Q: What is the target, and where does the binder sit on it?

A: It is a predicted phosphoesterase from Mycoplasma mobile. The binder, a nanobody, is modelled against a stretch of helix and the neighbouring strands and loops. Every structure and binding outcome discussed here comes from computation rather than measurement.

Q: Here is the target sequence: MFHYFHKYLKLFSIIKIMETKKILIVARTYSNRKLLEEIIKKESPNFLIHAGNHEEEIGYMEKYFNQFVNGENDNFDTDLSKIFNVFNFSFHLESNLNLIKITRSNIEKYTSDLAIKSGSKFFIFSNSDEPSVKNEGTIFILNPGSIVKSVWNKFIGSYILVFINGESISVFLKNI

And here is the starting nanobody: EVQLVESGGGLVQAGGSLRLSCVASGIIASNNRLAWYRQPPGNERDWVATIEGSRTVYADSVKGRFTVSRDNAKNTLYLQMNSLEPEDTATYYCWDKNRGIWGQGTLVTVSS

A model of the two together, with the target as the first chain:
């Protein structure tokens, strides 16, 4: 009797873990396929988002990413702003091409205002190699930074993981 | 949960045609990104075509030979494959890129 009860508890734990969904958010990959593919293999995500500056052909982007936007130097046509649902939450993905005219001193306020106006649970953008994770009330504002270490800037490489289990959300900024 | 089921695969001679279908068990929003992928025997899964609303995009290897389309009333995605070549032999999968769900696949074998 005790063996069967313990077995059921273990099965429920395994089932609960298997329902957790993992979203990988990257940007500014600059055609660094080896590094990107190592991150994808390491993290084994359920859903992949690219916030632009990939410098890849469309076939590569379609192979790996569920959702993406183009940024500067990306050479095909796509929507610059996308709103979509993933695992029962709304996401707003914004191309830096819509942000290119905003000064560095104003970008943080501009993106926060845009995220609030969007009303999506997650607002994702990439305007620089510097990452950030912010919470504005019930909205997550996510900038994954660049996966590439910059010689000119002190950023060591980063990406974002979002874990969703039902209505539970966890957001992690990861350094490479 | 929405499930995707592919059908229409089979054995066909080189130069022939096939039409694959992918039926969803529930409503697929018209703005969902839907795609066909294929996995040749012993190889990785490759992208074939994507449809998003009225926009279609194709891999270079299939441009001009394959056509992706959808029938929203039937919750069905189609792949019309013409001028088939032996290198088109693969298991073909449909993928709802917004939901992150795959079908079970349908085998296409093109004989020389």
């Amino acid at each position: 009797m005790f063996h069967y009860f313990h077995k059921y508890l273990k099965l429920f734990s395994i089932i609960k873990i298997m329902e957790t969904k993992k979203i990988l958010i990257v940007a500014r990959t600059y055609s660094n396929r080896k590094l990107l593919e190592e991150i994808i293999k390491k993290e084994s995500p359920n859903f992949l988002i690219h916030a632009g500056n990939h410098e890849e052909e469309i076939g590569y982007m379609e192979k790996y990413f569920n959702q993406f936007v183009n940024g500067e130097n990306d050479n095909f046509d796509t929507d610059l702003s996308k709103i979509f649902n993933v695992f029962n939450f709304s996401f707003h993905l914004e191309s830096n091409l819509n942000l290119i005219k905003i000064t560095r001193s104003n970008i943080e306020k501009y993106t926060s205002d845009l995220a609030i106006k969007s009303g999506s649970k997650f607002f994702i953008f990439s305007n620089s190699d510097e990452p950030s994770v912010k919470n504005e009330g019930t909205i997550f504002i996510l900038n994954p930074g660049s996966i590439v270490k910059s010689v000119w800037n002190k950023f060591i490489g980063s990406y974002i993981l979002v874990f969703i289990n039902g209505e539970s959300i966890s957001v992690f900024l990861k350094n490479i | 949960e929405v499930q995707l089921v592919e059908s229409g695969g089979g054995l066909v001679q080189a130069g022939g045609s096939l039409r694959l279908s992918c039926v969803a068990s529930g409503i697929i929003a018209s703005n969902n990104r839907l795609a066909w992928y294929r996995q040749p025997p012993g190889n990785e899964r490759d992208w074939v075509a994507t449809i998003e609303g009225s926009r279609t995009v194709y891999a270079d290897s299939v441009k001009g030979r394959f056509t992706v389309s959808r029938d929203n009333a039937k919750n069905t995605l189609y792949l019309q494959m013409n001028s088939l070549e032996p290198e088109d032999t693969a298991t073909y999968y449909c993928w709802d890129k917004n939901r992150g769900i795959w079908g079970q696949g349908t085998l296409v074998t093109v004989s020389s």

Numbering each chain sequentially, with no antibody scheme, how do they meet?

A: The target's helix presents Ile58, Gly59, Glu62 and Lys63. Binder Arg33, Tyr37, Trp47, Thr50 and Lys97 surround Glu62, and binder Glu44 pairs with Lys63. CDR3 also reaches target Asn66 and Gln67. Each mutant is built on and compared with the best design so far, the incumbent.

Q: In the binder's CDR2, Thr50 rests against target Glu62 and hydrogen-bonds to it, while Arg55 grazes target Asp77, Thr78 and Asp79. Characterise the binding outcome of Thr50→Ser with Arg55→Tyr.

A: Predicted binding is impaired, so the starting design stays. The mutant has no reliable placement from which to read contacts. Serine keeps the hydroxyl but lacks a methyl, and tyrosine removes a positive charge near an acidic loop; either could be responsible.

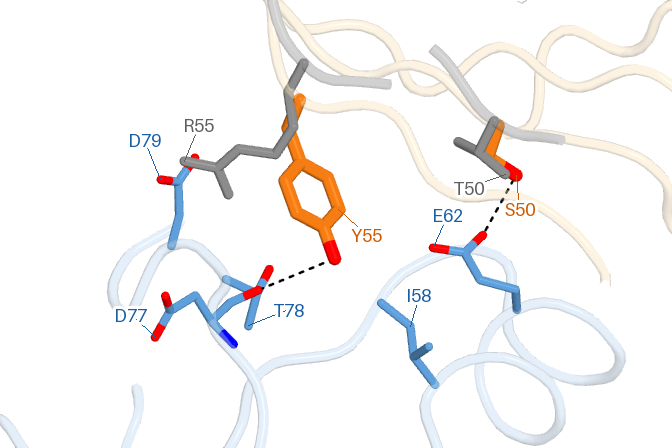
Binder Thr50→Ser and Arg55→Tyr, with old side chains gray, new ones orange, and target Ile58, Glu62, Asp77, Thr78 and Asp79 blue. In every panel, a dashed line is a polar contact in that particular model; the discussion ignores those that don't recur across predictions.

Q: In CDR3, Lys97 forms a salt bridge with target Glu62, hydrogen-bonds to the backbones of Glu62 and Phe65, and holds Asn66 through packing and a backbone hydrogen bond. Binder Asn98 hydrogen-bonds to target Gln67. Predict the consequence of Lys97→His with Asn98→His for engagement.

A: Probably far weaker engagement, with no trustworthy pose. Histidine is shorter than lysine and mostly neutral, so it seems a poor fit for that network, though both substitutions may contribute.

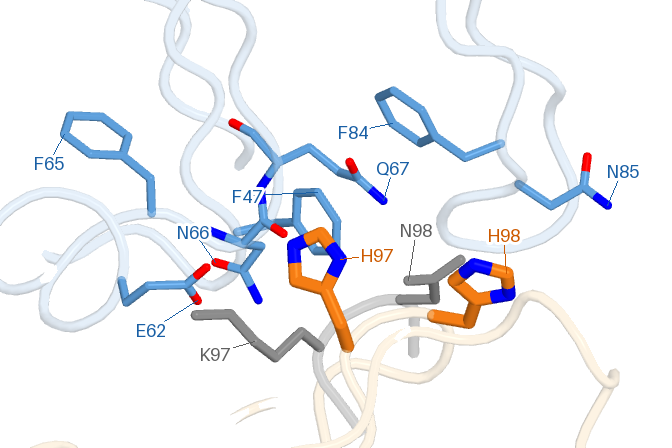
Lys97→His and Asn98→His, overlaid on the incumbent's pose near target Glu62, Phe65, Asn66 and Gln67.

Q: Which direction does affinity move with Asn98→His alone, replacing that partner of target Gln67?

A: Downward, in the prediction, and the new contacts are uncertain. The ring may fit poorly where the amide sat. The drop is smaller than for the pair, suggesting that replacing Lys97 carries its own cost.

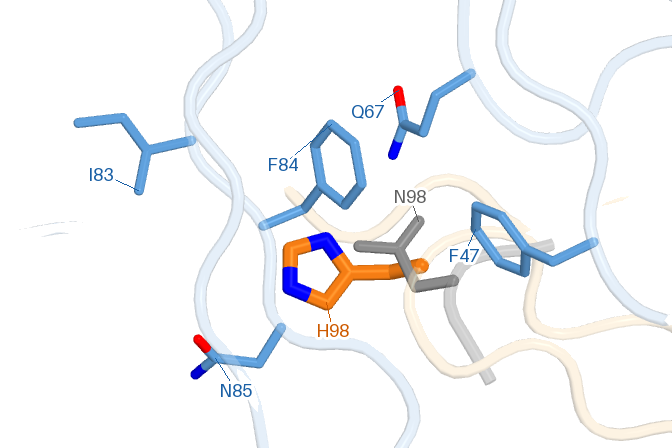
Asn98→His beside target Phe47, Gln67 and Phe84.

Q: What would you expect from Thr50→Gly, at the CDR2 position that touches and hydrogen-bonds to target Glu62?

A: Expect much weaker binding. No clear pose emerges, but glycine offers neither a hydroxyl nor side-chain packing, and its flexibility may loosen the binder's strand.

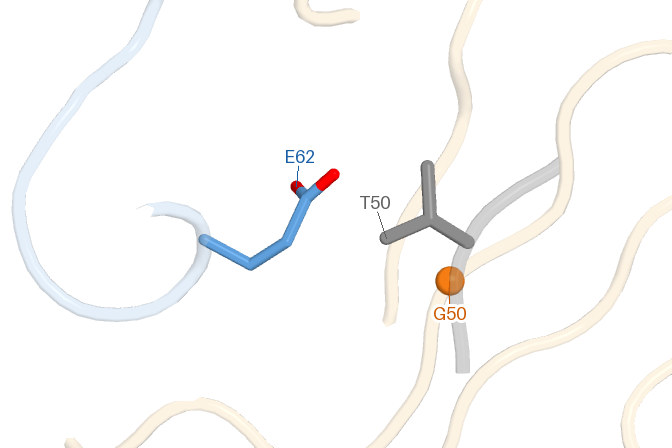
Thr50→Gly beside target Glu62.

Q: Val57 in CDR2 leans on target Ile58, and binder Asn98 bonds to target Gln67. Does Val57→Thr with Asn98→Asp make a better binder?

A: No, a worse one is predicted, and its placement is unresolved. Threonine puts a hydroxyl into a hydrophobic contact, while aspartate trades a hydrogen-bond donor for negative charge. Either might explain the loss.

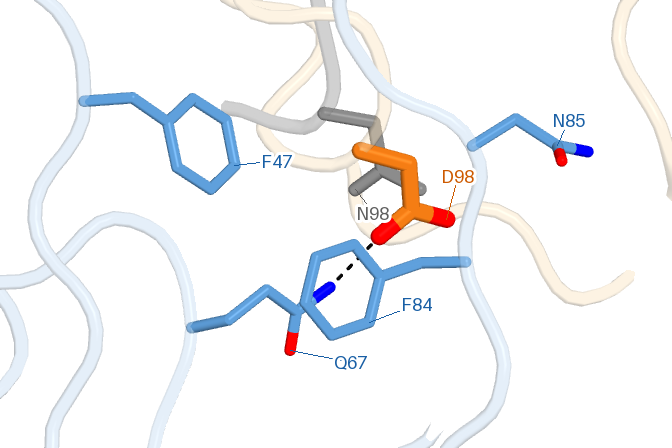
Asn98→Asp near target Phe47, Gln67, Phe84 and Asn85.

Q: Arg33 in CDR1 forms a salt bridge with target Glu62 and bonds to the Asn66 backbone, but lies near the target's similarly charged Lys82. Gly100 in CDR3 just brushes target Phe47 and Asn66. Is Arg33→Ala with Gly100→Leu an improvement or a regression over the incumbent?

A: A large predicted regression, without a dependable pose. Losing arginine's bonds plausibly outweighs any relief from repulsion, although leucine's bulk could also interfere.

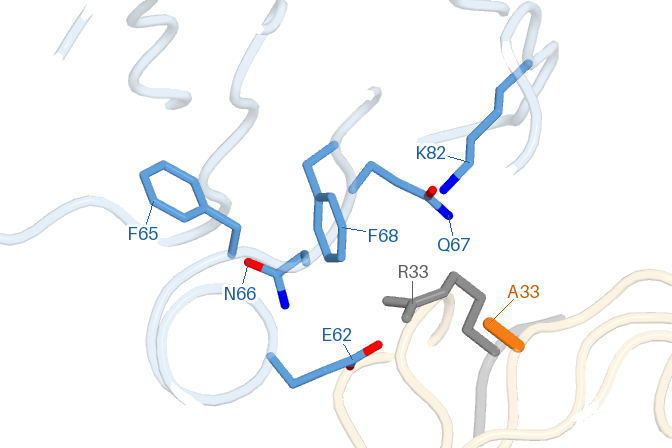
Arg33→Ala near target Glu62, Asn66 and Lys82.

Q: Characterise the outcome of Lys97→Gln with Gly100→Thr, replacing the lysine paired with target Glu62 and the glycine skirting target Phe47 and Asn66.

A: Computed binding is severely impaired, and contacts cannot be assigned. Glutamine can hydrogen-bond but cannot form a salt bridge. Both Lys97 replacements point to a need for its charge, though neither comes alone.

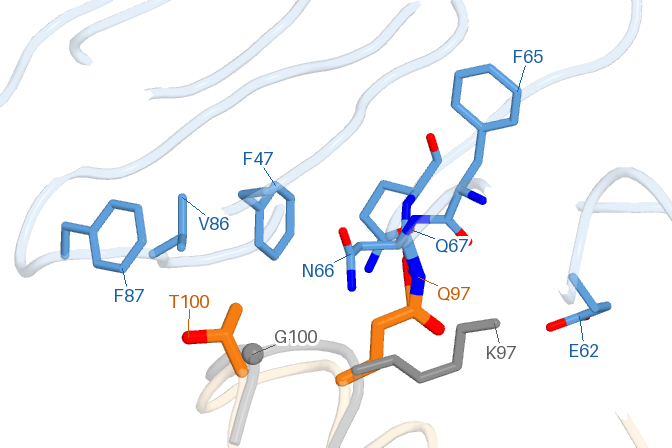
Lys97→Gln and Gly100→Thr near target Phe47, Glu62, Phe65 and Asn66.

Q: Predict the consequence of Arg33→Tyr by itself, at the CDR1 contact with target Glu62 and Asn66.

A: Probably far weaker engagement, with no settled pose. This isolates position 33: a large side chain capable of hydrogen bonding is not enough, so arginine's charge and reach likely matter.

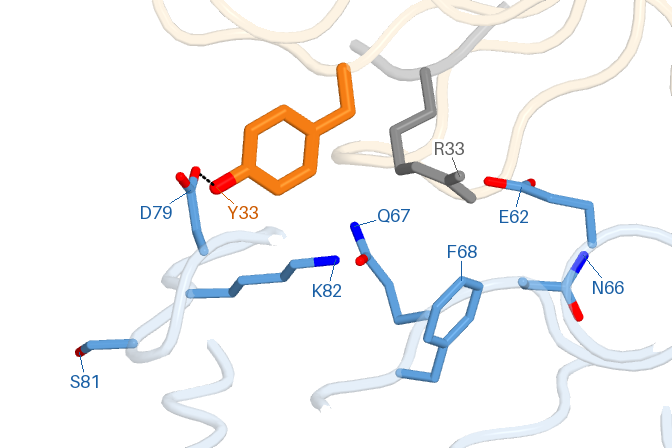
Arg33→Tyr near target Glu62, Asn66, Phe68 and Lys82.

Q: Binder Arg33 and Thr50 both engage the side chain of target Glu62. Which way does affinity move with Arg33→Ser plus Thr50→Val?

A: Sharply downward, as modelled, leaving the arrangement in doubt. Serine is short and neutral, and valine has threonine's shape without its hydroxyl, so Glu62 presumably loses polar partners at both positions.

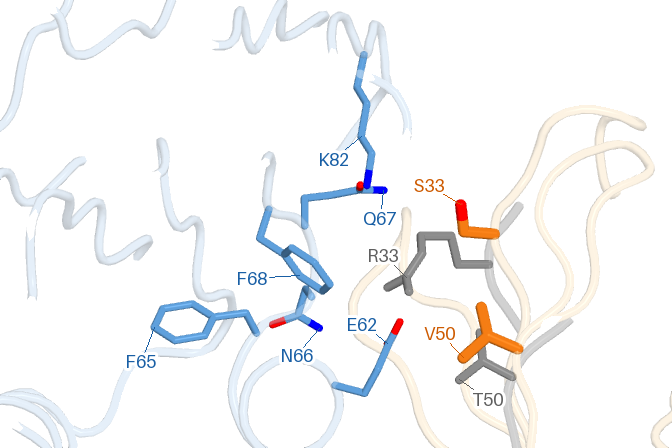
Arg33→Ser and Thr50→Val near target Glu62, Asn66 and Phe68.

Q: What would you expect if Thr50→Asp alone replaced the binder's hydroxyl contact with target Glu62?

A: Expect far weaker binding, so the starting design remains the incumbent. The pose is uncertain, but neighbouring carboxylates would likely repel each other.

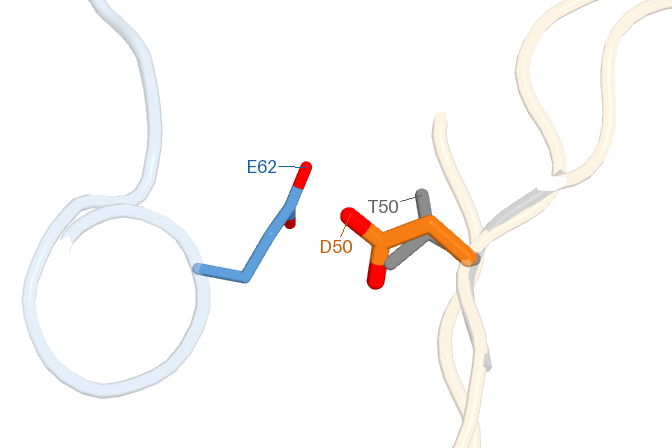
Thr50→Asp, overlaid on the incumbent's pose beside target Glu62.

Q: Binder Val57 sits against target Ile58, while Gly100 hardly reaches target Phe47 and Asn66. Does Val57→Tyr with Gly100→Asn make a better binder?

A: Yes, a far better one by prediction, and it becomes the incumbent. Tyr57 keeps the Ile58 packing and hydrogen-bonds to the backbone of target Asp77. Asn100 hydrogen-bonds to target Asn66 and the Asn46 backbone.

Elsewhere, binder Asn31 bonds to the backbone of target Ile83, Arg33 settles against target Gln67 and Phe68, and binder Glu52 is no longer close to the like charge of target Asp79. The added bonds may secure both flanks of the site, but the credit cannot be divided between the substitutions.

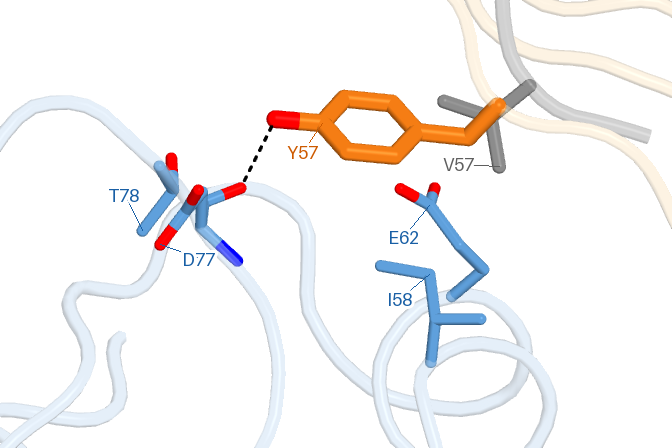
Val57→Tyr near target Ile58, Glu62, Asp77 and Thr78.

Q: Binder Arg33 now contacts target Glu62, Asn66, Gln67 and Phe68, while Arg55 lies on target Thr78 and forms a salt bridge with Asp79. Is Arg33→Thr with Arg55→Gln an improvement or a regression?

A: A steep regression is predicted, and neither is kept. No convincing pose is found. Each substitution removes a positive partner for a target carboxylate, which the newer hydrogen bonds apparently cannot offset.

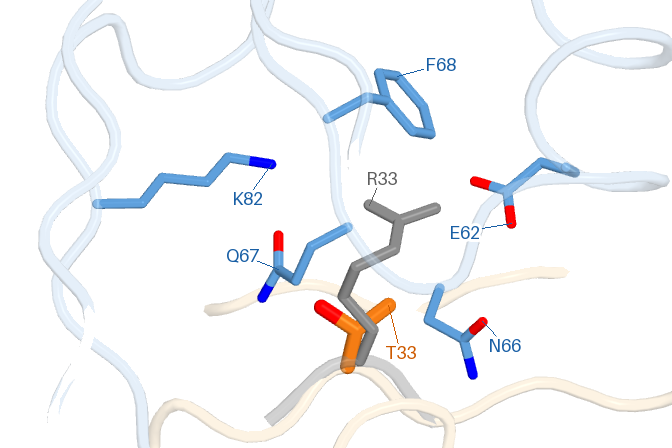
Arg33→Thr, overlaid on the incumbent's pose near target Glu62, Asn66, Gln67 and Phe68.

Q: Asn32 in CDR1 has no consistent target contact, and Asn98 still bonds to target Gln67. Characterise the outcome of Asn32→Tyr with Asn98→Met.

A: Predicted binding improves, and both carry forward. Met98 gives up the hydrogen bond to rest on target Phe84, and binder Glu52 picks up a bond to Gln67. Flexible, nonpolar methionine may suit that aromatic surface better than asparagine, histidine or aspartate. Tyr32 makes no lasting contact either, though it could help indirectly.

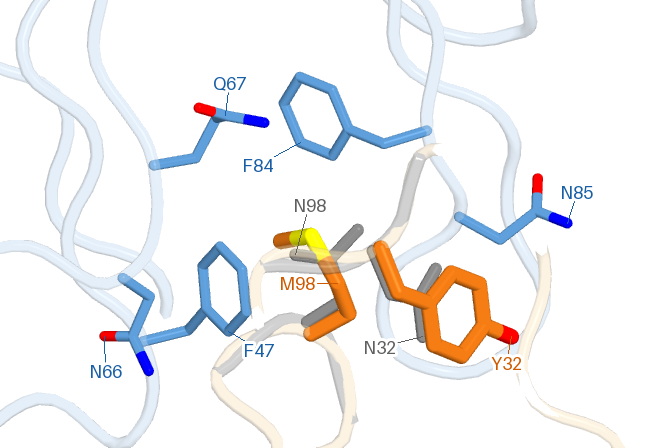
Asn98→Met and Asn32→Tyr, shown with target Phe47, Gln67 and Phe84.

Q: Trp95 in CDR3 initially packs against target Asn66, but in the incumbent it only skims Asn66 and Glu62. Predict the consequence of Trp95→Lys.

A: Probably stronger engagement, making this the incumbent. Lys95 scarcely meets Asn66, and binder Arg55 loses a salt bridge to target Asp77, so the contacts do not explain the gain.

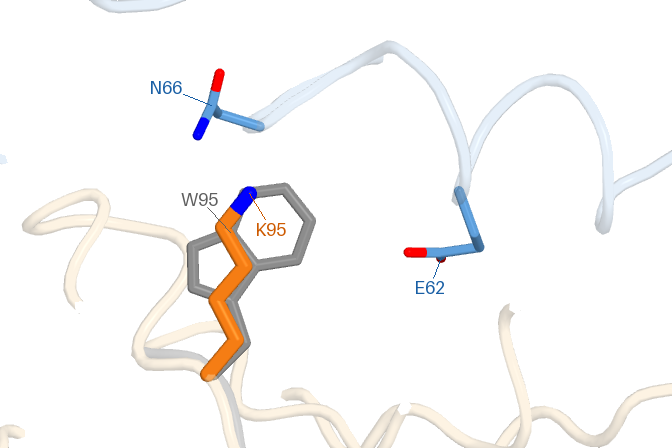
Trp95→Lys near target Glu62 and Asn66.

Q: Binder Arg33 retains its contacts with target Glu62, Asn66, Gln67 and Phe68, and Arg55 lies along target Thr78 and Asp79, pairing with the latter's charge. Which direction does affinity move with Arg33→Ser plus Arg55→Tyr?

A: Far downward in the prediction, so the incumbent holds. Ser33 only grazes Asn66 and Gln67. Tyr55 packs along target Asp77, Thr78 and Asp79 without a salt bridge, and binder Lys97 loses its bond to the Glu62 backbone. Aromatic packing seems unable to make up for the lost charge pairs.

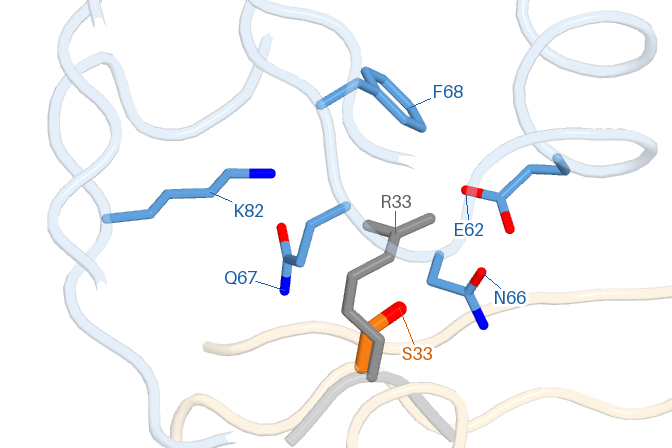
Arg33→Ser near target Glu62, Asn66, Gln67 and Phe68.

Q: Which design comes out best overall?

A: The one carrying Asn32→Tyr, Val57→Tyr, Trp95→Lys, Asn98→Met and Gly100→Asn. It is predicted to bind far better than the start, with a confidently modelled interface. Its sequence is: EVQLVESGGGLVQAGGSLRLSCVASGIIASNYRLAWYRQPPGNERDWVATIEGSRTYYADSVKGRFTVSRDNAKNTLYLQMNSLEPEDTATYYCKDKMRNIWGQGTLVTVSS

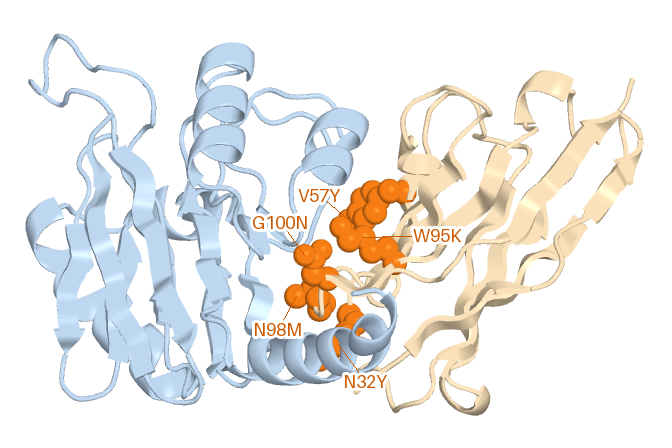
The whole final complex, with the target pale blue, the binder pale orange and side chains that differ from the start as orange spheres.

Q: What does this target want from a binder?

A: The predictions favor positive charge and hydrogen-bond donors around target Glu62: binder Arg33 and Lys97 for salt bridges, and Thr50 for a compact hydroxyl contact. Framework Tyr37, Glu44 and Trp47 support the helix contact, though no mutant varies them.

Around that core, they favor Arg55 beside target Asp79, a tyrosine at 57 that both packs and reaches the backbone, a flexible hydrophobic residue at 98 against target Phe84, and an amide at 100 for target Asn46 and Asn66. These preferences all come from paired substitutions. Lysine is preferred to tryptophan at 95 on its own, for unclear reasons.

The predictions argue against replacing Arg33 or Lys97 with neutral residues, shrinking Thr50 or making it acidic, and placing histidine at 98. Every predicted gain leaves the core around Glu62 intact and changes its surroundings.